The target is a type-4 uracil-DNA glycosylase from Pseudomonadota.

Target sequence: MENEVRACAKCALAATRTQTVFGVGDRSARWMFVGEAPGADEDRQGEPFVGRAGQLLNSMIFAIGLKREEVYIANVIKCRPPGNRDPQPEEVEQCEPYLIRQIELIRPRLIVALGRHAAHSLLKTELPLAKLRGGRHSYHDTPLIVTYHPAYLLRSPGEKRKVWEDLRLARSVLEAP

Starting binder sequence: RIKIGSILKDTIFFKGKLYNAIAEKISEDIVRVTLNGEVFETELLDEEETLRDSILATMFEELN

Modelled complex:
């Protein structure tokens, strides 16, 4: 699968990316964190969430008592949009099957959707993040909770408390029989 | 449920620095967390939250 993604040319982003960003972490992880798309640092390095937002994501993982390598981290799309623009619906449609396959192979107990764009892409909704947080959602038969994107927390650190609330909910969902 | 007055002391490595952490339940819903002498208060969100969870939450929320 990873070699297939590396060589993918199914959408126009293949022409503008430096490399694909497949995902990283424990291939048997119980927690899976999903963002929307690679940024500049991720595109250059080939790994998701490696910039400042990625360091904050590591702190979120630490807060639930885990290390980065004990979870799985991925994005809905594997290629950086030029200028960090939002992914187009066609790009998500073409790339999302890779994410679905990763979920089938890893079998996480829980997905954490990071930010409005990831939540909208996965849940196929336009509801504001405030209405999606606190809910118990599902994505291809896997429980899903929604929280803020770490990049938002860099600009709005007072919102970290709400992320803690979301992570407590996520743990309760993950621990349910 | 953690009893009021319960204390946890721990030494935790976080973002390249070692923290001497102390958590004390000071009321029904409030934990006092001290990180290298600096004092914070945090609210317990559920009955299963531990003093260690309160330390980790405080480190996430208050440390850069």
């Amino acid at each position: 699968m990873e070699n297939e993604v590396r060589a993918c040319a199914k959408c126009a982003l293949a022409a503008t990316r430096t490399q694909t960003v497949f995902g990283v972490g424990d291939r048997s992880a119980r927690w899976m964190f999903v963002g929307e798309a690679p940024g500049a640092d991720e595109d250059r390095q080939g790994e998701p969430f490696v910039g400042r937002a990625g360091q904050l994501l590591n702190s979120m993982i630490f807060a639930i008592g885990l290390k980065r390598e004990e979870v799985y981290i991925a994005n809905v799309i594997k290629c950086r949009p030029p200028g960090n623009r939002d992914p187009q619906p066609e790009e998500v449609e073409q790339c999302e099957p890779y994410l679905i396959r990763q979920i089938e192979l890893i079998r996480p107990r829980l997905i954490v959707a990071l930010g409005r764009h990831a939540a909208h892409s996965l849940l196929k909704t336009e509801l504001p993040l405030a209405k999606l947080r606190g809910g118990r959602h599902s994505y291809h038969d896997t429980p899903l909770i929604v929280t803020y994107h770490p990049a938002y927390l860099l600009r709005s650190p007072g919102e970290k408390r709400k992320v803690w609330e979301d992570l407590r909910l996520a743990r309760s969902v993950l621990e349910a029989p | 449920r953690i009893k009021i007055g319960s204390i946890l002391k721990d030494t935790i490595f976080f973002k390249g620095k070692l923290y001497n952490a102390i958590a004390e339940k000071i009321s029904e819903d409030i934990v006092r967390v001290t990180l290298n002498g600096e004092v914070f208060e945090t609210e317990l969100l559920d009955e299963e939250e531990t003093l260690r969870d309160s330390i980790l939450a405080t480190m996430f929320e208050e440390l850069n």

None of these binders was made or assayed; every structure and binding effect is a prediction.

The starting design served as the reference for a mutant with F14Y and E48Y. Binder F14, on the first strand, lay against target S59 and F62, while loop residue E48 grazed target R168. The mutant was a poorer predicted binder. Y14 hydrogen-bonded to S59 and kept F62, Y48 remained peripheral, and binder L45 reached R168. These contacts did not explain the decline.

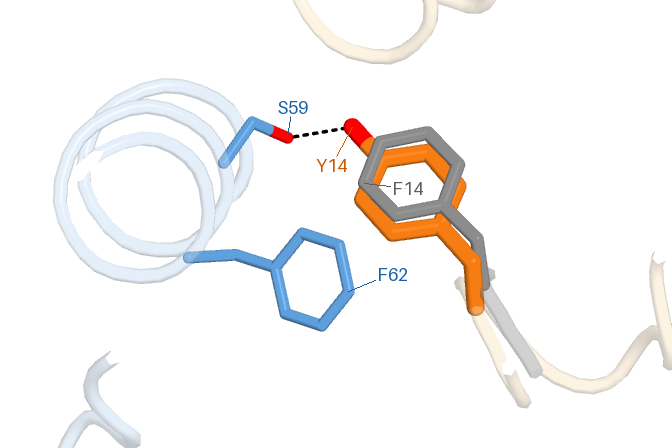
F14Y beside target S59 and F62, with the old side chain gray, the new one orange and target residues blue. These views use one predicted model apiece and draw its polar contacts as dashes; the description keeps to bonds found in a majority of the models.

F13L and F60S came next. Binder F13 only brushed target F62, but F60, on the helix, nestled among target S59, M60, A63, K160 and V163, with a backbone hydrogen bond to K160. The pair was expected to reduce affinity sharply. No reliable binding mode emerged, plausibly because serine could not fill the largely nonpolar space left by the ring.

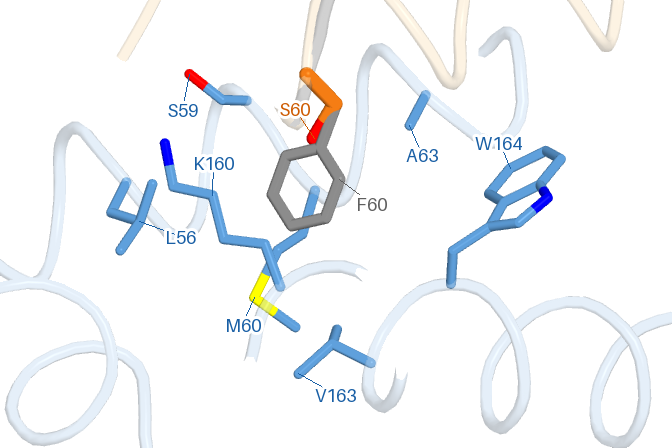
F60S, laid onto the earlier design's pose, among target residues including M60, A63, K160 and V163.

Another mutant combined F60Y, at that same enclosed position, with D53A. Helix residue D53 rested on target W164 and formed salt bridges with R168 and R171. Predicted binding was far poorer, and the binder's placement became uncertain. Losing the acid, burying a hydroxyl, or both could have been responsible.

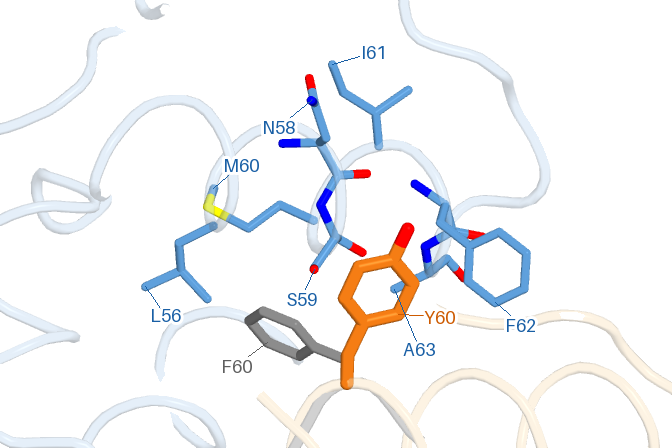
F60Y, laid onto the earlier design's pose, near target S59, M60, F62 and A63.

I12F, E43V and M59F were tried together. Binder I12 and M59 both leaned on target F62, and E43, on the fourth strand, made a backbone hydrogen bond to target R161. This was a much poorer predicted binder, with no dependable bound structure. Added rings may have crowded F62, though the valine could also have contributed.

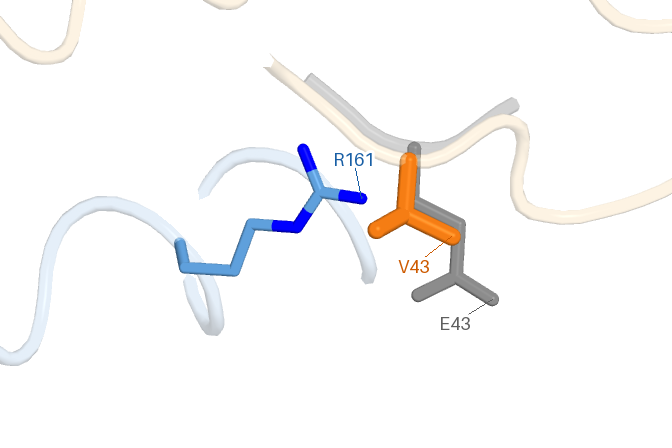
E43V beside target R161.

E48A and E49K altered a binder loop where E48 skimmed target R168 and E49 lay against it. They were expected to reduce affinity greatly. The complex could not be modelled with confidence. Removing acids and adding a lysine probably suited this arginine-rich patch badly.

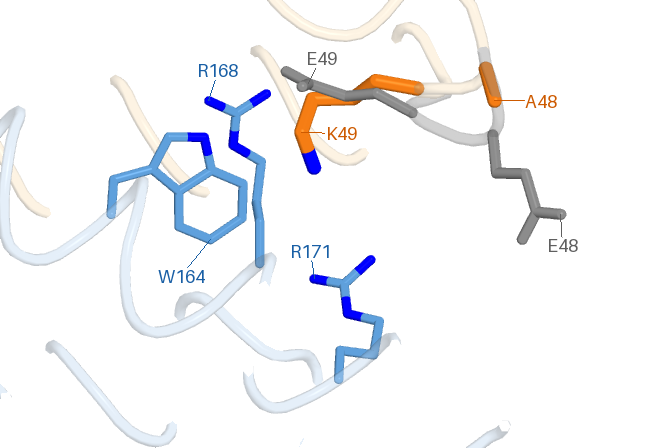
E49K and E48A near target W164, R168 and R171.

E48Q, again at the fringe of target R168, was paired with L56F, where the binder's helix met target F62 and A63. Predicted affinity was essentially unchanged, and the reference stayed. Q48 and F56 kept their predecessors' contacts. Binder D53 lost its salt bridge to R168, while L45 reached that arginine and E49 gained packing and a hydrogen bond with target W164, so gains and losses may have cancelled.

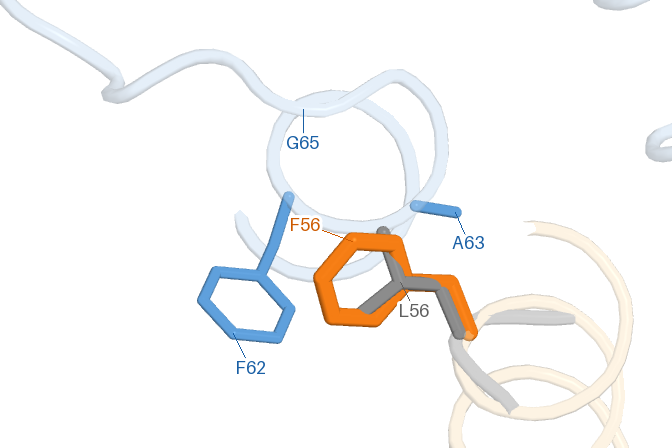
L56F beside target F62, A63 and G65.

The next swaps were F13E and L44I. Binder F13 lay at the edge of target F62, and loop residue L44 had no lasting target contact. This mutant was a better predicted binder and became the reference. Neither position gained a contact, but binder E49 formed a salt bridge with target R168, and K15 lost its hydrogen bond to target S59. Any benefit was probably indirect.

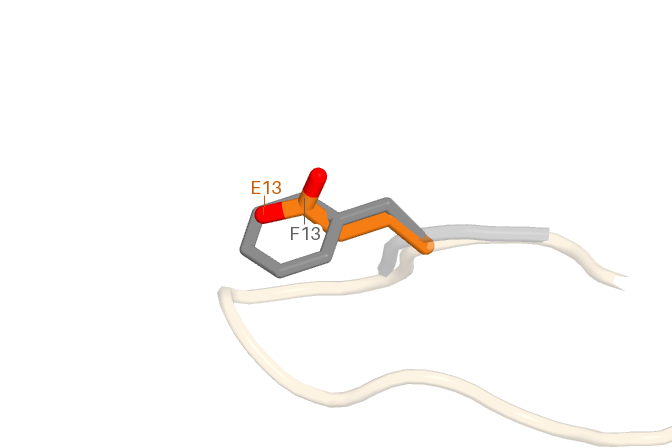
F13E, with no target residue near enough to be drawn.

E28K, T42H and E61M followed. Binder E28 sat in a loop off the interface, T42 hydrogen-bonded to target R161, and helix residue E61 lay against target K160 and R161, forming a salt bridge with the latter. The trio was expected to enhance affinity and was carried forward. M61 kept both neighbors and added target W164, H42 grazed R161 and W164, and K28 made no steady contact. Binder D53 paired with target R171 but left W164, and the E49 salt bridge disappeared. Methionine's flexible, nonpolar chain against the tryptophan may have outweighed the lost polar bonds.

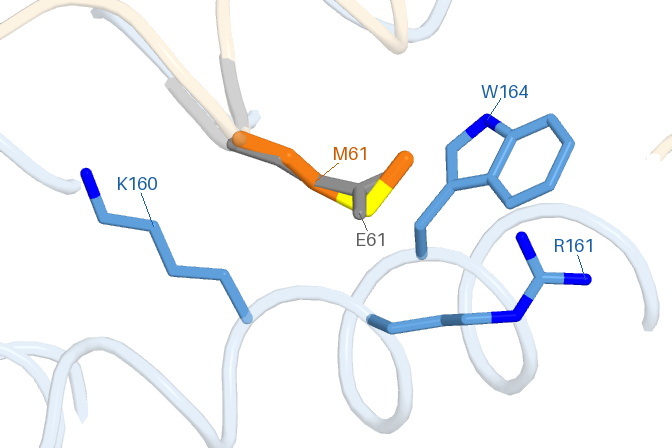
E61M beside target K160, R161 and W164.

E13Q, F14L and L56E were then introduced. Binder E13 was marginal to target F62, F14 covered target S59 and F62, and L56 touched target F62 and A63. The result was a far poorer predicted binder. Q13 stayed marginal, L14 lost S59, and E56 kept its neighbors, while binder F60 gained target L56. A charge on this nonpolar patch and a smaller residue at 14 were both plausible costs.

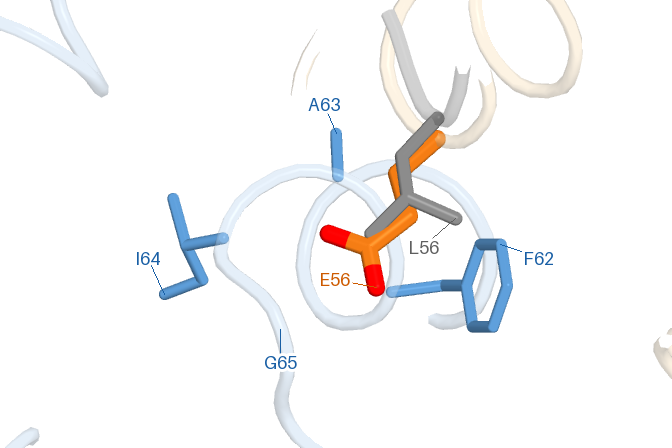
L56E beside target F62, A63, I64 and G65.

E49K and F60Y reappeared in one mutant, replacing the binder's acid against target R168 and its ring among target M60, A63 and K160. A large reduction in affinity was expected, and no trustworthy placement was found. Charge repulsion and a buried hydroxyl again fitted the result, although neither swap was ever tried alone.

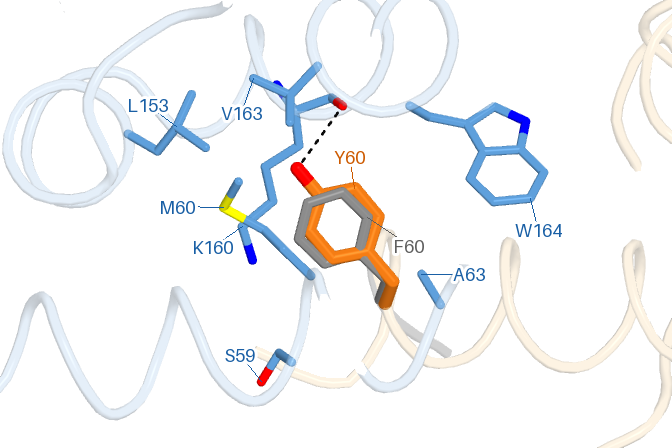
F60Y among target residues including M60, A63, K160 and W164.

E43R and L45W changed the binder's fourth strand and the following loop. E43 bound target R161 through a backbone hydrogen bond, and L45 touched target R161, W164, E165 and R168. Together they were expected to enhance affinity, giving a new reference. R43 retained the backbone bond, W45 lay on W164, E165 and R168, and binder F60 traded target V163 for W164. The broad indole may have covered this helix face better, though arginine's share could not be separated.

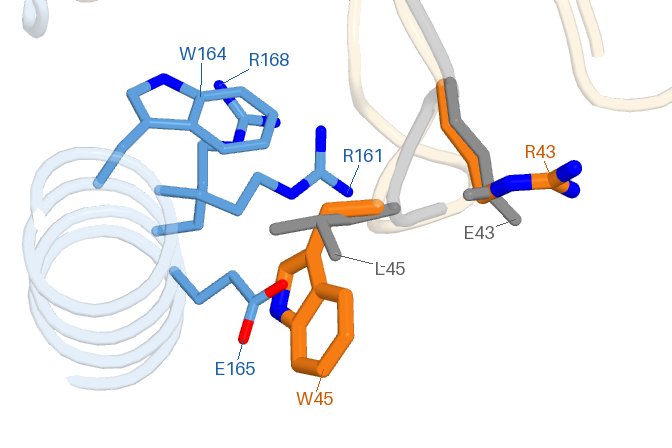
L45W and E43R beside target R161, W164, E165 and R168.

Next came R43K, L56F and N64R. Binder R43 held the backbone bond to target R161, L56 met target F62 and A63, and terminal N64 had no stable partner. Predicted affinity fell steeply. K43 kept the bond, F56 added target G65, and R64 remained free. The contacts offered no explanation. L56F had appeared earlier in a neutral mutant, which cast some suspicion on the other swaps.

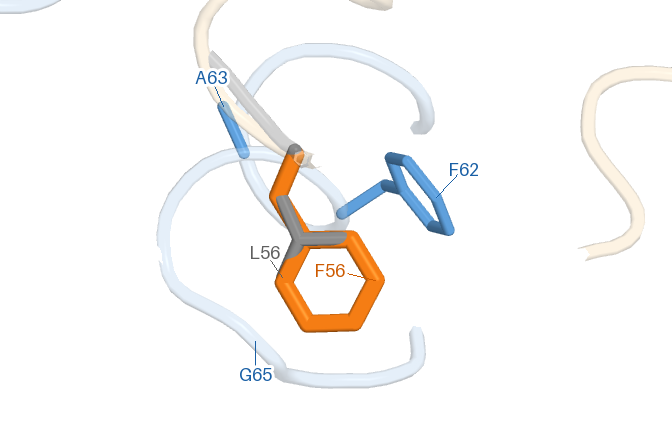
L56F next to target F62, A63 and G65.

R43Y was combined with M61L, changing the binder residue bonded to target R161 and the methionine spanning target K160, R161 and W164. This was a much poorer predicted binder. Y43 preserved the backbone bond, but L61 no longer reached W164. Branched leucine may have lacked the necessary reach, and arginine at 43 may have mattered in ways the contacts did not show.

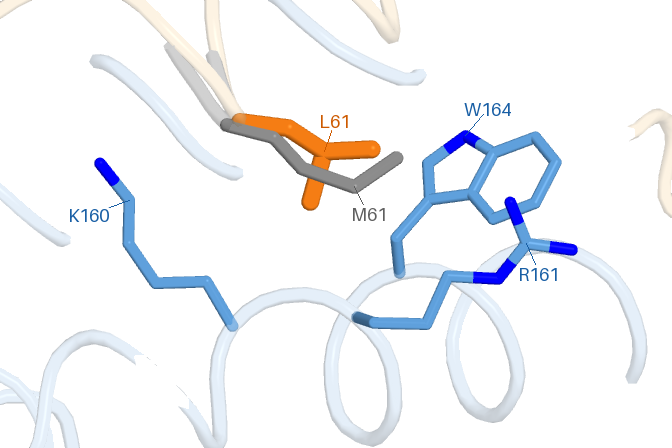
M61L beside target K160, R161 and W164.

R32E and M61E altered a third-strand binder residue without steady target contacts and that same methionine on target K160, R161 and W164. They were expected to reduce affinity substantially. E32 stayed unengaged, and binder F60 regained target V163. E61 lost W164 without recovering its original salt bridge, again suggesting that reaching the tryptophan mattered.

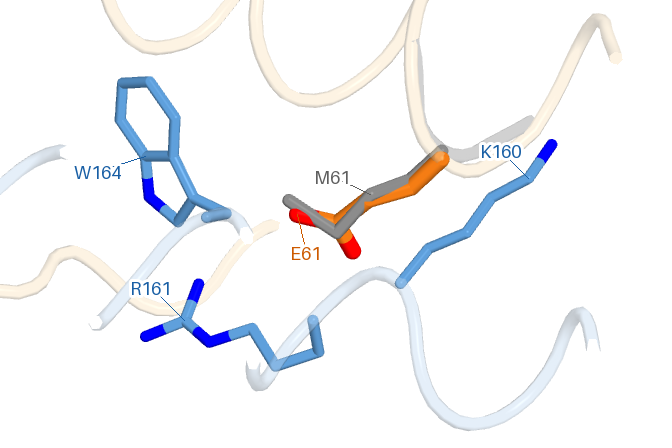
M61E beside target K160, R161 and W164.

F14M, K15P and F60M made up another mutant. Binder F14 rested on target S59 and F62, loop residue K15 brushed S59, and F60 sat among target S59, M60, A63, K160 and W164. Predicted binding was far poorer. Binder M14 and P15 lost S59, and M59 left target F62. The methionine at 60 kept the ring's neighbors but not its backbone hydrogen bond to K160. Flexible chains may have filled these sites less well than rings, and proline may have distorted the loop.

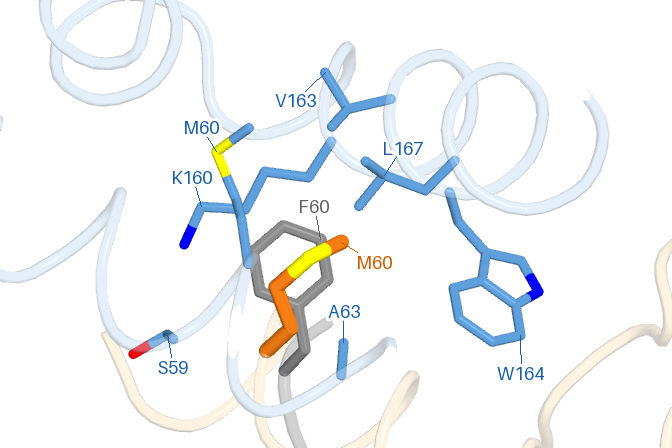
F60M among target residues including M60, A63, K160 and W164.

The best design overall carried F13E, E28K, T42H, E43R, L44I, L45W and E61M. It was a far better predicted binder than the start, with a confidently modelled interface.

Final binder sequence: RIKIGSILKDTIEFKGKLYNAIAEKISKDIVRVTLNGEVFEHRIWDEEETLRDSILATMFMELN

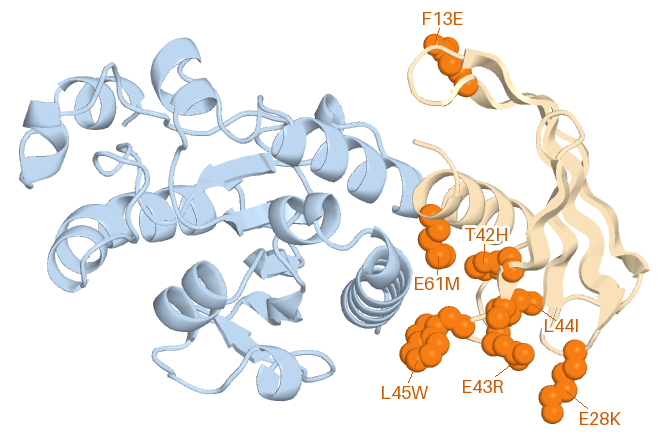
The final complex, with the target pale blue, the binder pale orange and side chains that differ from the start as orange spheres.

For this target, the predictions favor a nonpolar center anchored by binder F60, set among target S59, M60, A63, K160 and W164. Beside it, binder I12, F14, L56 and M59 cover target F62, with phenylalanine preferred at 14 and an uncharged, hydrophobic residue at 56. Target W164 appears to reward broad coverage, supplied by binder H42, W45, A57 and a long, flexible M61. Acids at binder positions 46, 49 and 53 complement target R168 and R171. Position 43 makes a backbone hydrogen bond to target R161, and arginine accompanied the best result there.

The predictions disfavor replacing binder F60 or F14, putting lysine at 49, removing the acid at 53, adding charge at 56, crowding target F62 with rings at 12 and 59, or losing the reach from 61 to target W164. Because every mutant combined swaps, each of these preferences remains an inference.